Student: The target is Exosporium protein C from Cohnella.

Target sequence: MTTLLAYNATVVTPITDGVQINVPQTPAGVGIATVIVNVPNVVPRYVEIRATVGIRGDEGTGQYLFRLFRGTTEIYYSLLGAEAGFEKFYLNTIQKTDGNAAPGPHAYTLSIEKFTPDLSLTVIGPVEISASVYG

Starting minibinder: DPDAIYDVSDAELAKMSPEERIAAFRKMGKAFMERNPDNPALNKVVKSLLEMQIIDPAAAFRQLLELAKQQ

Here is the predicted structure of the unmutated complex.
Amino acid sequence: MTTLLAYNATVVTPITDGVQINVPQTPAGVGIATVIVNVPNVVPRYVEIRATVGIRGDEGTGQYLFRLFRGTTEIYYSLLGAEAGFEKFYLNTIQKTDGNAAPGPHAYTLSIEKFTPDLSLTVIGPVEISASVYG
Amino acid sequence: DPDAIYDVSDAELAKMSPEERIAAFRKMGKAFMERNPDNPALNKVVKSLLEMQIIDPAAAFRQLLELAKQQ
């Protein structure tokens, strides 16, 4: 039987325009949401990480990347596109199952960076991240 | 209130240069580790947060404080 063993969530902002975070050019990223959970010493164990991020394209058309870290270890990335025209508002959902967390406390951080130099993006919200530990 | 160090508003952060933000985040990490000297697992998490350049460290340190109480 699989049981919820731990849960935590960080709500940075629940609304559009609740923040204004410029998205930096790769390889620099910015950590936009972090959640911390303790992983019990049980087998099996895994962590479900979920995040929601609202973004606005400010100029240009191009690509950007989310990365998810456990501590400083990258465990997930996703490449996305954006424009500043008609389709300039985005609501992105991130999901990762992490089966590789050792027992103990872990921080999960979602970061964002842009690849295309002429693309300008702003994280405007909503922004939140949660971690659910199962075993 | 020793936990007040973690209460840095978005308005305060917006006024800080990158260098000032780094210094503020390091001060938070140092304060946490001084209060939890015998917890290497939590202190490893603190060090990782400082490397990640997170924009809202207050929420993270509040969560760390809660875990420290559950020892």

Every structure and effect on binding here is a computed prediction, presumably a reasonable guess, but not a measurement.

True or false: p.Ser48Asp/p.Leu67Phe would boost the binder's predicted affinity for the target.

Tutor: False; predicted affinity stays about level. In the binder's third helix, Asp48 keeps serine's contact with target Gly71 and adds Thr72. In the fourth helix, Leu67 only grazes target Ile36, Asn38 and Pro105, whereas the larger Phe67 rests against Ile36 and Val37. Binder Gln53 also gains a backbone hydrogen bond with target Gly31. The added contacts bring no clear benefit, so the starting design remains the incumbent, the best so far.

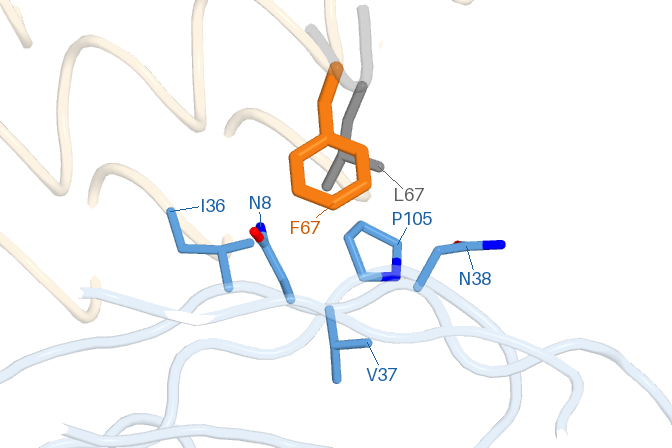
The p.Leu67Phe replacement, with the old side chain gray, the new one orange, and target Asn8, Ile36, Val37, Asn38 and Pro105 blue. Each close-up shows one of several predicted models, with close polar atoms joined by dashes; the discussion ignores those that don't recur across predictions.

Student: If p.Gln53Asn is made, would you expect a stronger or weaker binder?

Tutor: Stronger, by prediction. The binder's loop residue Gln53 merely brushes target Val30 and Gly31. Asn53 hydrogen-bonds to the backbone of target Gly29 and pairs backbone to backbone with Gly31. An amide one carbon shorter may fit this stretch of main chain more neatly. Although binder Gln63 loses its packing against target Asn8, this variant becomes the incumbent.

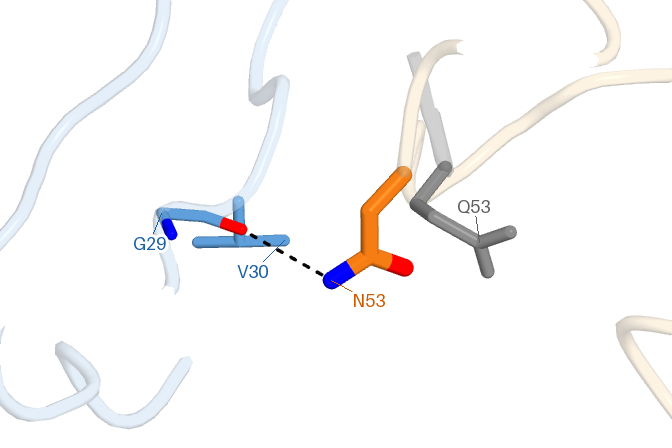
The p.Gln53Asn replacement beside target Gly29 and Val30.

Student: Is p.Ala24Leu tolerated without loss of predicted affinity?

Tutor: Yes, with modelled affinity essentially unchanged. Position 24 lies in the binder's second helix, where neither alanine nor the bulkier leucine keeps any contact with the target. The incumbent retains Ala24.

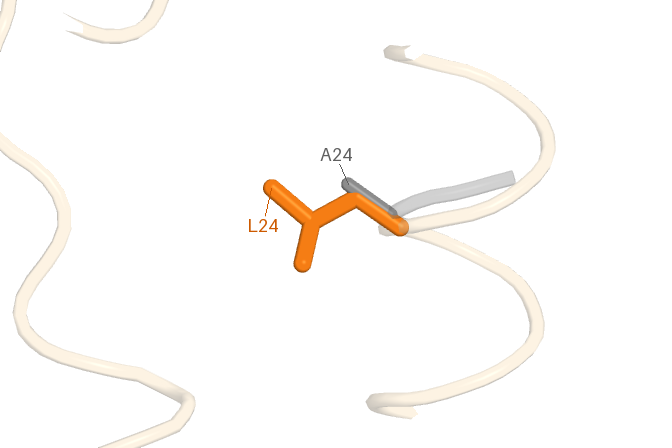
The p.Ala24Leu replacement, with no target residue near enough to draw.

Student: True or false: p.Glu19Ser would raise the computed affinity.

Tutor: False; it stays level in the prediction. This removes a negative charge from the binder's second helix, but neither side chain engages the target, so Glu19 stays.

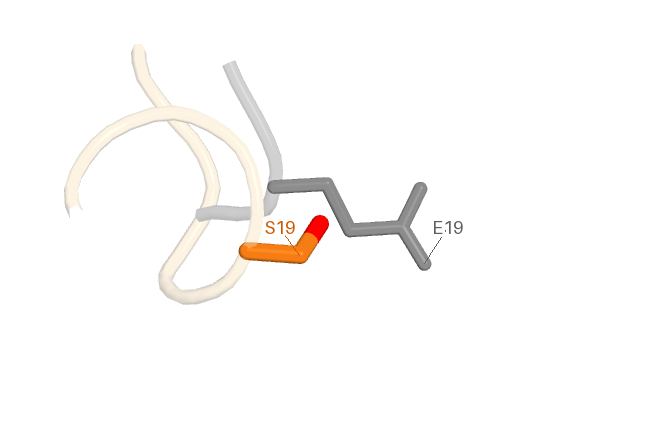
The p.Glu19Ser replacement, with no target residue in range.

Student: With p.Gln63His, would you predict a stronger or weaker binder?

Tutor: Weaker, as modelled. From the binder's fourth helix, Gln63 hydrogen-bonds to Asn8, Thr10 and the backbone of Ile36, all in target strands. His63 keeps the backbone bond and lies against target Asn8, Val35 and Ile36, but the bonds to Asn8 and Thr10 disappear. A flexible amide can donate and accept hydrogen bonds at once, and it probably bridges these partners in a geometry the rigid ring cannot match. Gln63 stays.

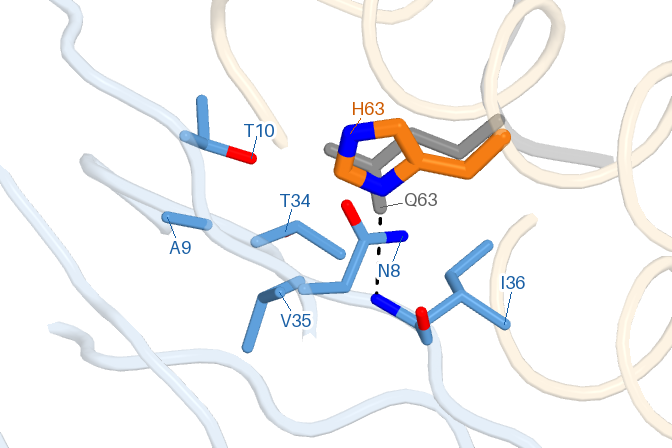
The p.Gln63His replacement among target Asn8, Thr10, Val35 and Ile36.

Student: Is p.Ala60His tolerated without loss of modelled affinity?

Tutor: No, the predicted loss is large. Ala60, in the binder's fourth helix, lightly touches target Thr34 and Ile36. His60 presses on Thr34 and hydrogen-bonds to its side chain and backbone. Binder Leu49 also reaches target Thr34, while binder Ile55 loses target Ile32. The ring may be too bulky here, shifting the neighboring interface at a cost its new bonds cannot repay. Ala60 stays.

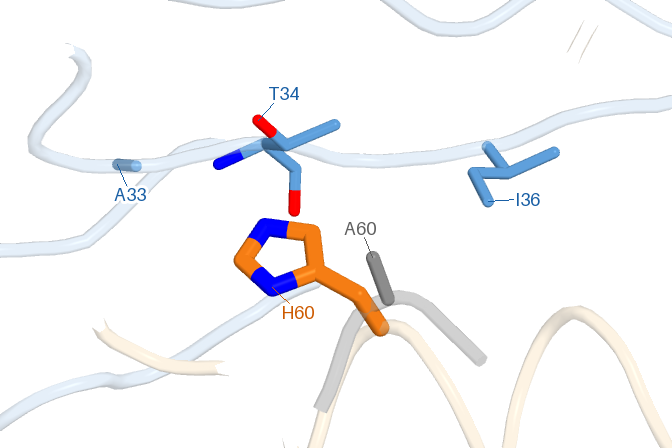
The p.Ala60His replacement facing target Ala33, Thr34 and Ile36.

Student: True or false: p.Asn36Phe would boost the expected affinity.

Tutor: True, predicted affinity goes up. A small polar side chain in a binder loop gives way to an aromatic one, yet neither has a lasting contact with the target, so the contacts do not explain the gain. An effect on the binder's own fold is possible. Phe36 joins the incumbent.

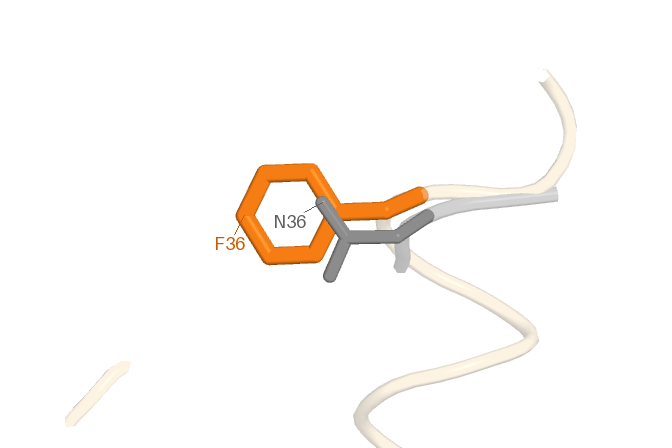
The p.Asn36Phe replacement, with no target residue close enough to show.

Student: If p.Ile54Ala is made, is the predicted binder stronger or weaker?

Tutor: Weaker, by prediction. The binder's loop residue Ile54 skims target Gly31, Thr34 and Thr109, and alanine retains only the light touch on Gly31. Gains elsewhere do not compensate: binder Leu49 meets target Thr34, and binder Gln63 adds packing on target Asn8 and a bond to the Ala9 backbone. The branched side chain may fill space or steady the loop. Ile54 stays.

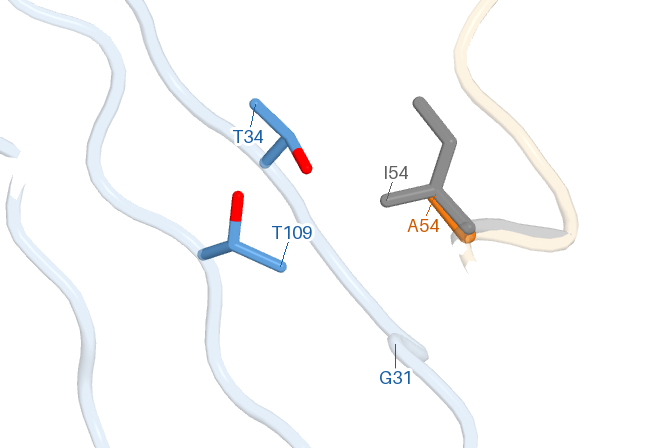
The p.Ile54Ala replacement near target Gly31, Thr34 and Thr109.

Student: Is p.Glu51Asn/p.Gln63Leu tolerated without loss of computed affinity?

Tutor: No, predicted affinity falls sharply. In the incumbent, third-helix Glu51 leans on target Thr72, and Gln63 bonds to target Asn8, Thr10 and Ile36. The variant cannot be placed reliably on the target, so its contacts are unknown. Leucine's side chain cannot form hydrogen bonds, which makes it a plausible cause, but the two replacements are not separated. Neither is kept.

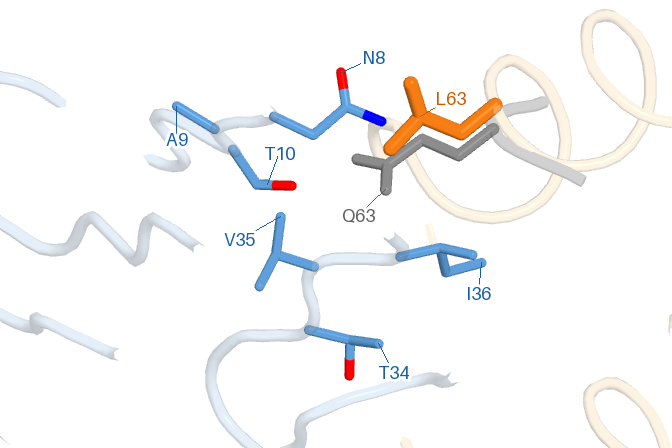
The p.Gln63Leu replacement with target Asn8, Thr10 and Ile36.

Student: True or false: p.Met52Thr would improve the modelled affinity.

Tutor: False; predicted affinity goes down. Met52 extends from a binder loop to nestle against target Phe69, Thr72 and Thr109. Threonine loses Phe69 and makes only glancing contact with target Gly31, Gly71, Thr72 and Thr109. It is probably too short to reach the aromatic ring, a good partner for methionine's long, flexible side chain. Met52 stays.

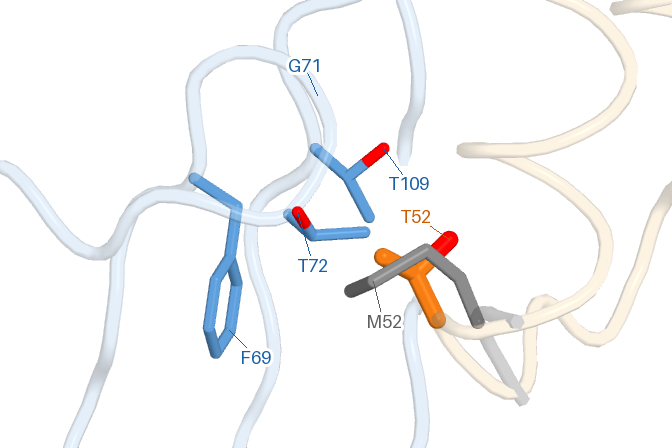
The p.Met52Thr replacement beside target Phe69, Gly71, Thr72 and Thr109.

Student: Would you expect p.Asn53Tyr to give a stronger or weaker binder?

Tutor: Neither; predicted binding is comparable to before. Tyr53 gives up the hydrogen bond to target Gly29, keeps the backbone pairing with Gly31, and settles against Val30. Nonpolar packing may make up for the lost bond, suggesting that this loop position has more than one solution. The incumbent keeps Asn53.

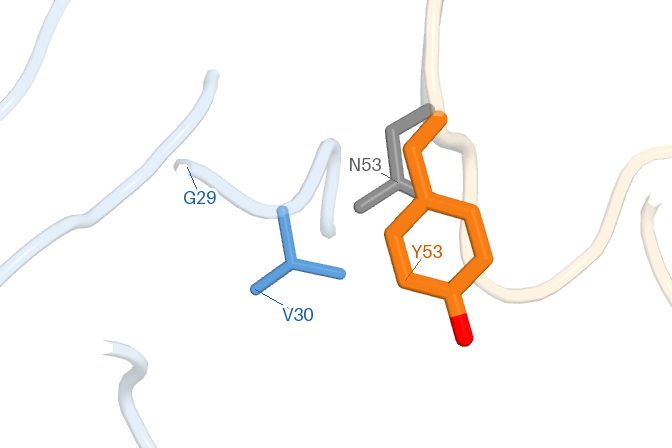
The p.Asn53Tyr replacement next to target Gly29 and Val30.

Student: Is p.Ile22Lys/p.Ser48Glu tolerated without loss of predicted affinity?

Tutor: Yes, and computed affinity even improves. Binder position 22, in the second helix, has no stable target contact as isoleucine or lysine. Glu48 spans target Gly71 and Thr72, where serine meets only Gly71. Longer reach along this target loop could help, but Asp48 makes the same contacts in a variant with no gain, and neither replacement is tested alone. Both enter the incumbent.

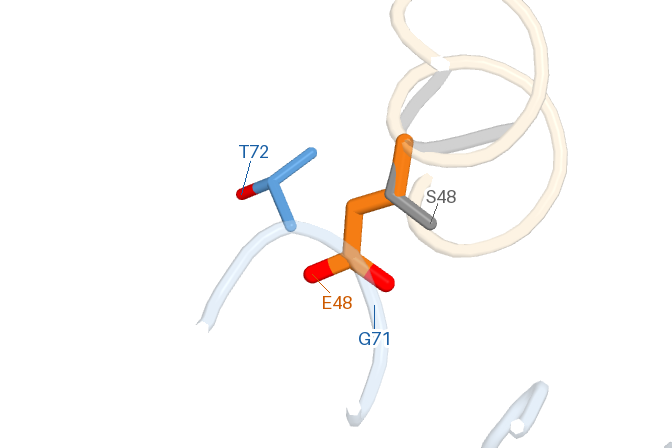
The p.Ser48Glu replacement alongside target Gly71 and Thr72.

Student: True or false: p.Phe25Lys/p.Lys47Arg would boost the predicted affinity.

Tutor: True, modelled affinity rises. Neither position, in the binder's second and third helices respectively, holds a target contact before or after. Elsewhere, binder Ala60 now sits against target Thr34 and binder Leu67 against target Asn38 and Pro105, while binder Leu49 leaves target Ala107. This suggests that the fourth helix seats more closely through an indirect effect, though it cannot be assigned to either replacement. Both are carried forward.

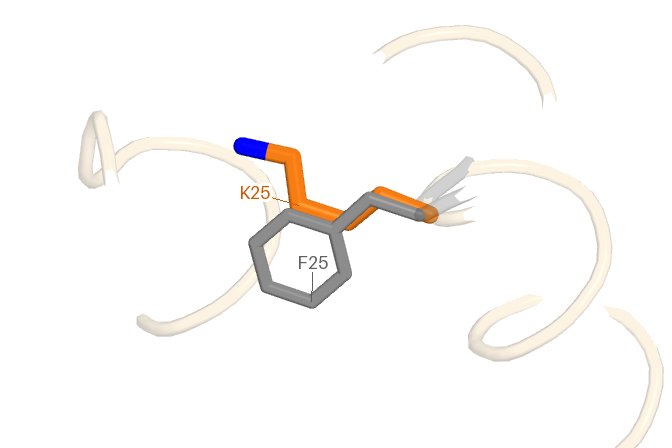
The p.Phe25Lys replacement, with no target residue within drawing distance.

Student: If p.Glu48Ser/p.Ile54Phe is made, would you predict stronger or weaker binding?

Tutor: Weaker, as computed. Returning to Ser48 gives up target Thr72 and keeps Gly71. Phe54 lies more firmly on target Thr34 and Thr109 than isoleucine does, but its binder neighbor Ile55 loses target Ile32. The shorter reach at 48, crowding by the ring at 54, or both could be responsible. The incumbent stands.

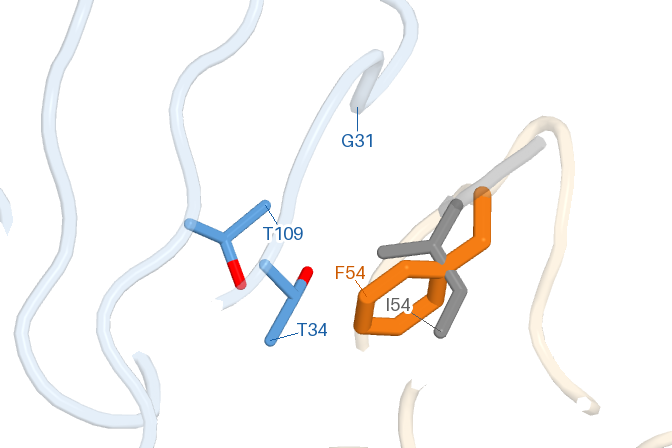
The p.Ile54Phe replacement with target Gly31, Thr34 and Thr109.

Student: Is p.Met52Arg/p.Ala59Gln tolerated without loss of expected affinity?

Tutor: Yes, with predicted affinity about unchanged. Arg52 loses target Thr72 but keeps Phe69 and Thr109, presumably because its long stem can stand in for methionine. In the binder's fourth helix, where Ala59 has no regular partner, Gln59 touches target Thr10 and hydrogen-bonds to it and to the Thr34 backbone. Binder Leu67, however, loses target Asn38 and Pro105. Gains and losses may cancel, and neither replacement is kept.

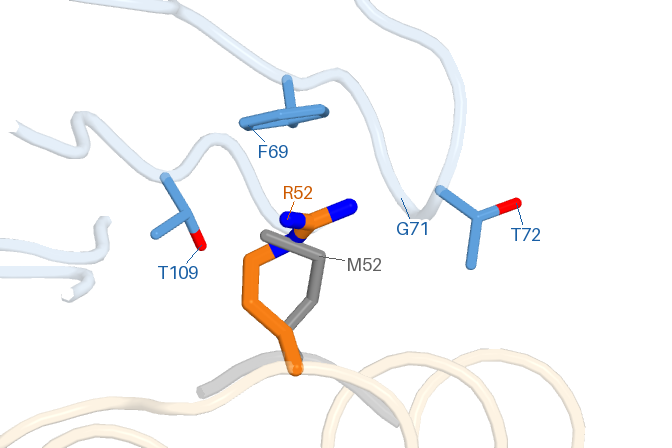
The p.Met52Arg replacement among target Phe69, Gly71, Thr72 and Thr109.

Student: True or false: p.Ile54Thr would increase the computed affinity.

Tutor: False; predicted affinity holds level. Thr54 rests on target Gly31, in place of isoleucine's faint contacts with Gly31, Thr34 and Thr109. Binder Ile55 loses target Ile32, and binder Leu67 loses target Pro105. Threonine branches at the beta carbon as isoleucine does, which may be why it serves where alanine falls short. Ile54 stays.

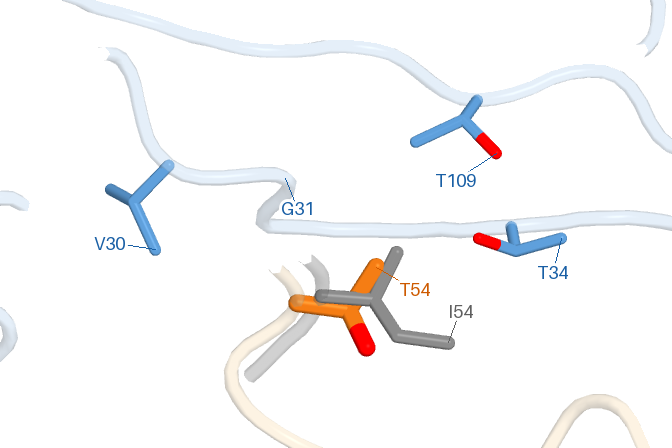
The p.Ile54Thr replacement near target Val30, Gly31, Thr34 and Thr109.

Student: With p.Gly29Ala/p.Ile54Thr, would you expect a stronger or weaker binder?

Tutor: Neither; the prediction is comparable to the incumbent's. Binder position 29, in the second helix, stays clear of steady target contact either way. Thr54 again meets target Gly31, and binder Leu67 again loses target Pro105. Alanine generally suits a helix better than glycine, but it adds nothing evident to p.Ile54Thr alone. Neither is adopted.

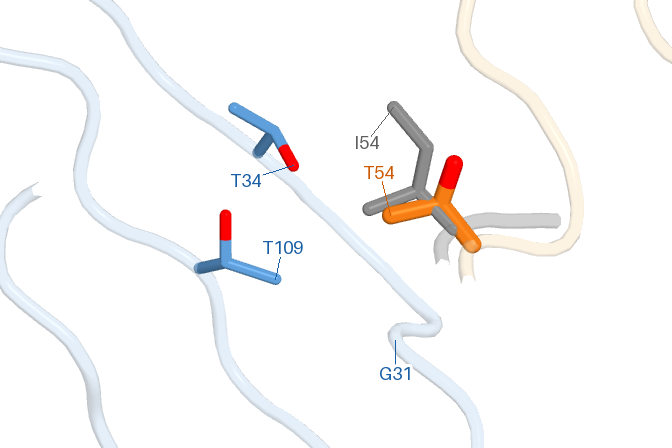
The p.Ile54Thr replacement beside target Gly31, Thr34 and Thr109.

Student: Is p.Ala60Met tolerated without loss of modelled affinity?

Tutor: No, predicted affinity is lost. Met60 contacts target Thr34 just as alanine does, but binder Gln63 loses a bond to the backbone of target Ala9, and binder Leu67 comes off target Asn38 and Pro105. As with histidine, excess bulk is the likely problem, here perhaps holding the fourth helix away from the strands. Ala60 stays.

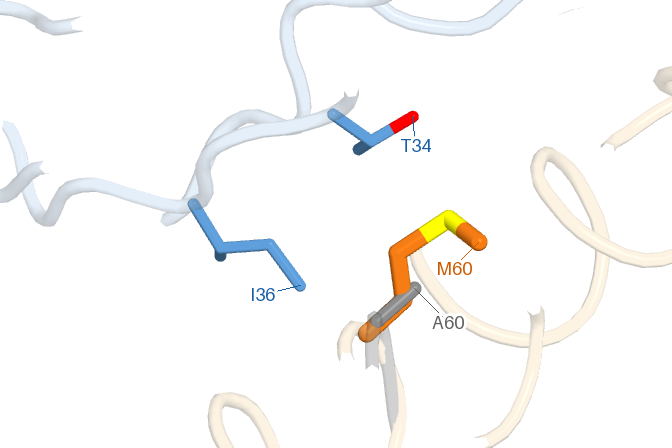
The p.Ala60Met replacement facing target Thr34 and Ile36.

Student: Which design ranks best overall?

Tutor: The incumbent carrying p.Ile22Lys/p.Phe25Lys/p.Asn36Phe/p.Lys47Arg/p.Ser48Glu/p.Gln53Asn. It is predicted to bind far better than the start, and its interface is modelled with confidence.

Final sequence: DPDAIYDVSDAELAKMSPEERKAAKRKMGKAFMERFPDNPALNKVVRELLEMNIIDPAAAFRQLLELAKQQ

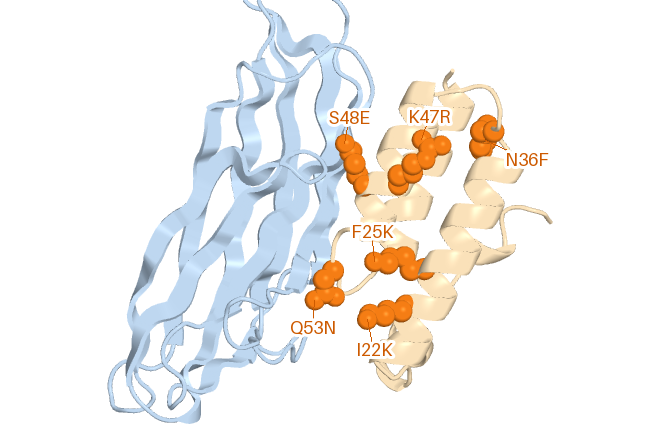
The whole final complex, with the target pale blue, the binder pale orange, and side chains that differ from the start as orange spheres.

Student: What does this target want from a binder?

Tutor: The predictions favor a fourth helix lying close against the target's strands. That means glutamine at binder position 63, bonding to target Asn8, Thr10 and the backbones of Ala9 and Ile36, and a small alanine at 60, opposite target Thr34. Binder Leu64 covers target Ile36, and binder Leu67 meets target Asn38 and Pro105.

In the binder's preceding loop, they favor a long side chain such as methionine at 52 to reach target Phe69, asparagine or tyrosine at 53, and a beta-branched residue at 54. The backbones of binder residues 53 and 55 pair with target Gly31, while Ile55 lies against target Ile21, Val30 and Ile32. From the third helix, Ala41 and Val45 cover target Pro105, and Glu48 and Glu51 meet the target loop around Thr72, though none of these four is varied alone. Lys22, Lys25, Phe36 and Arg47 of the binder accompany predicted gains without steady target contact, with only Phe36 shown to help by itself.

The predictions disfavor bulk at binder position 60, giving up the amide at 63, shortening 52 to threonine and trimming 54 to alanine. An added contact is worth judging by what happens to the rest of the interface.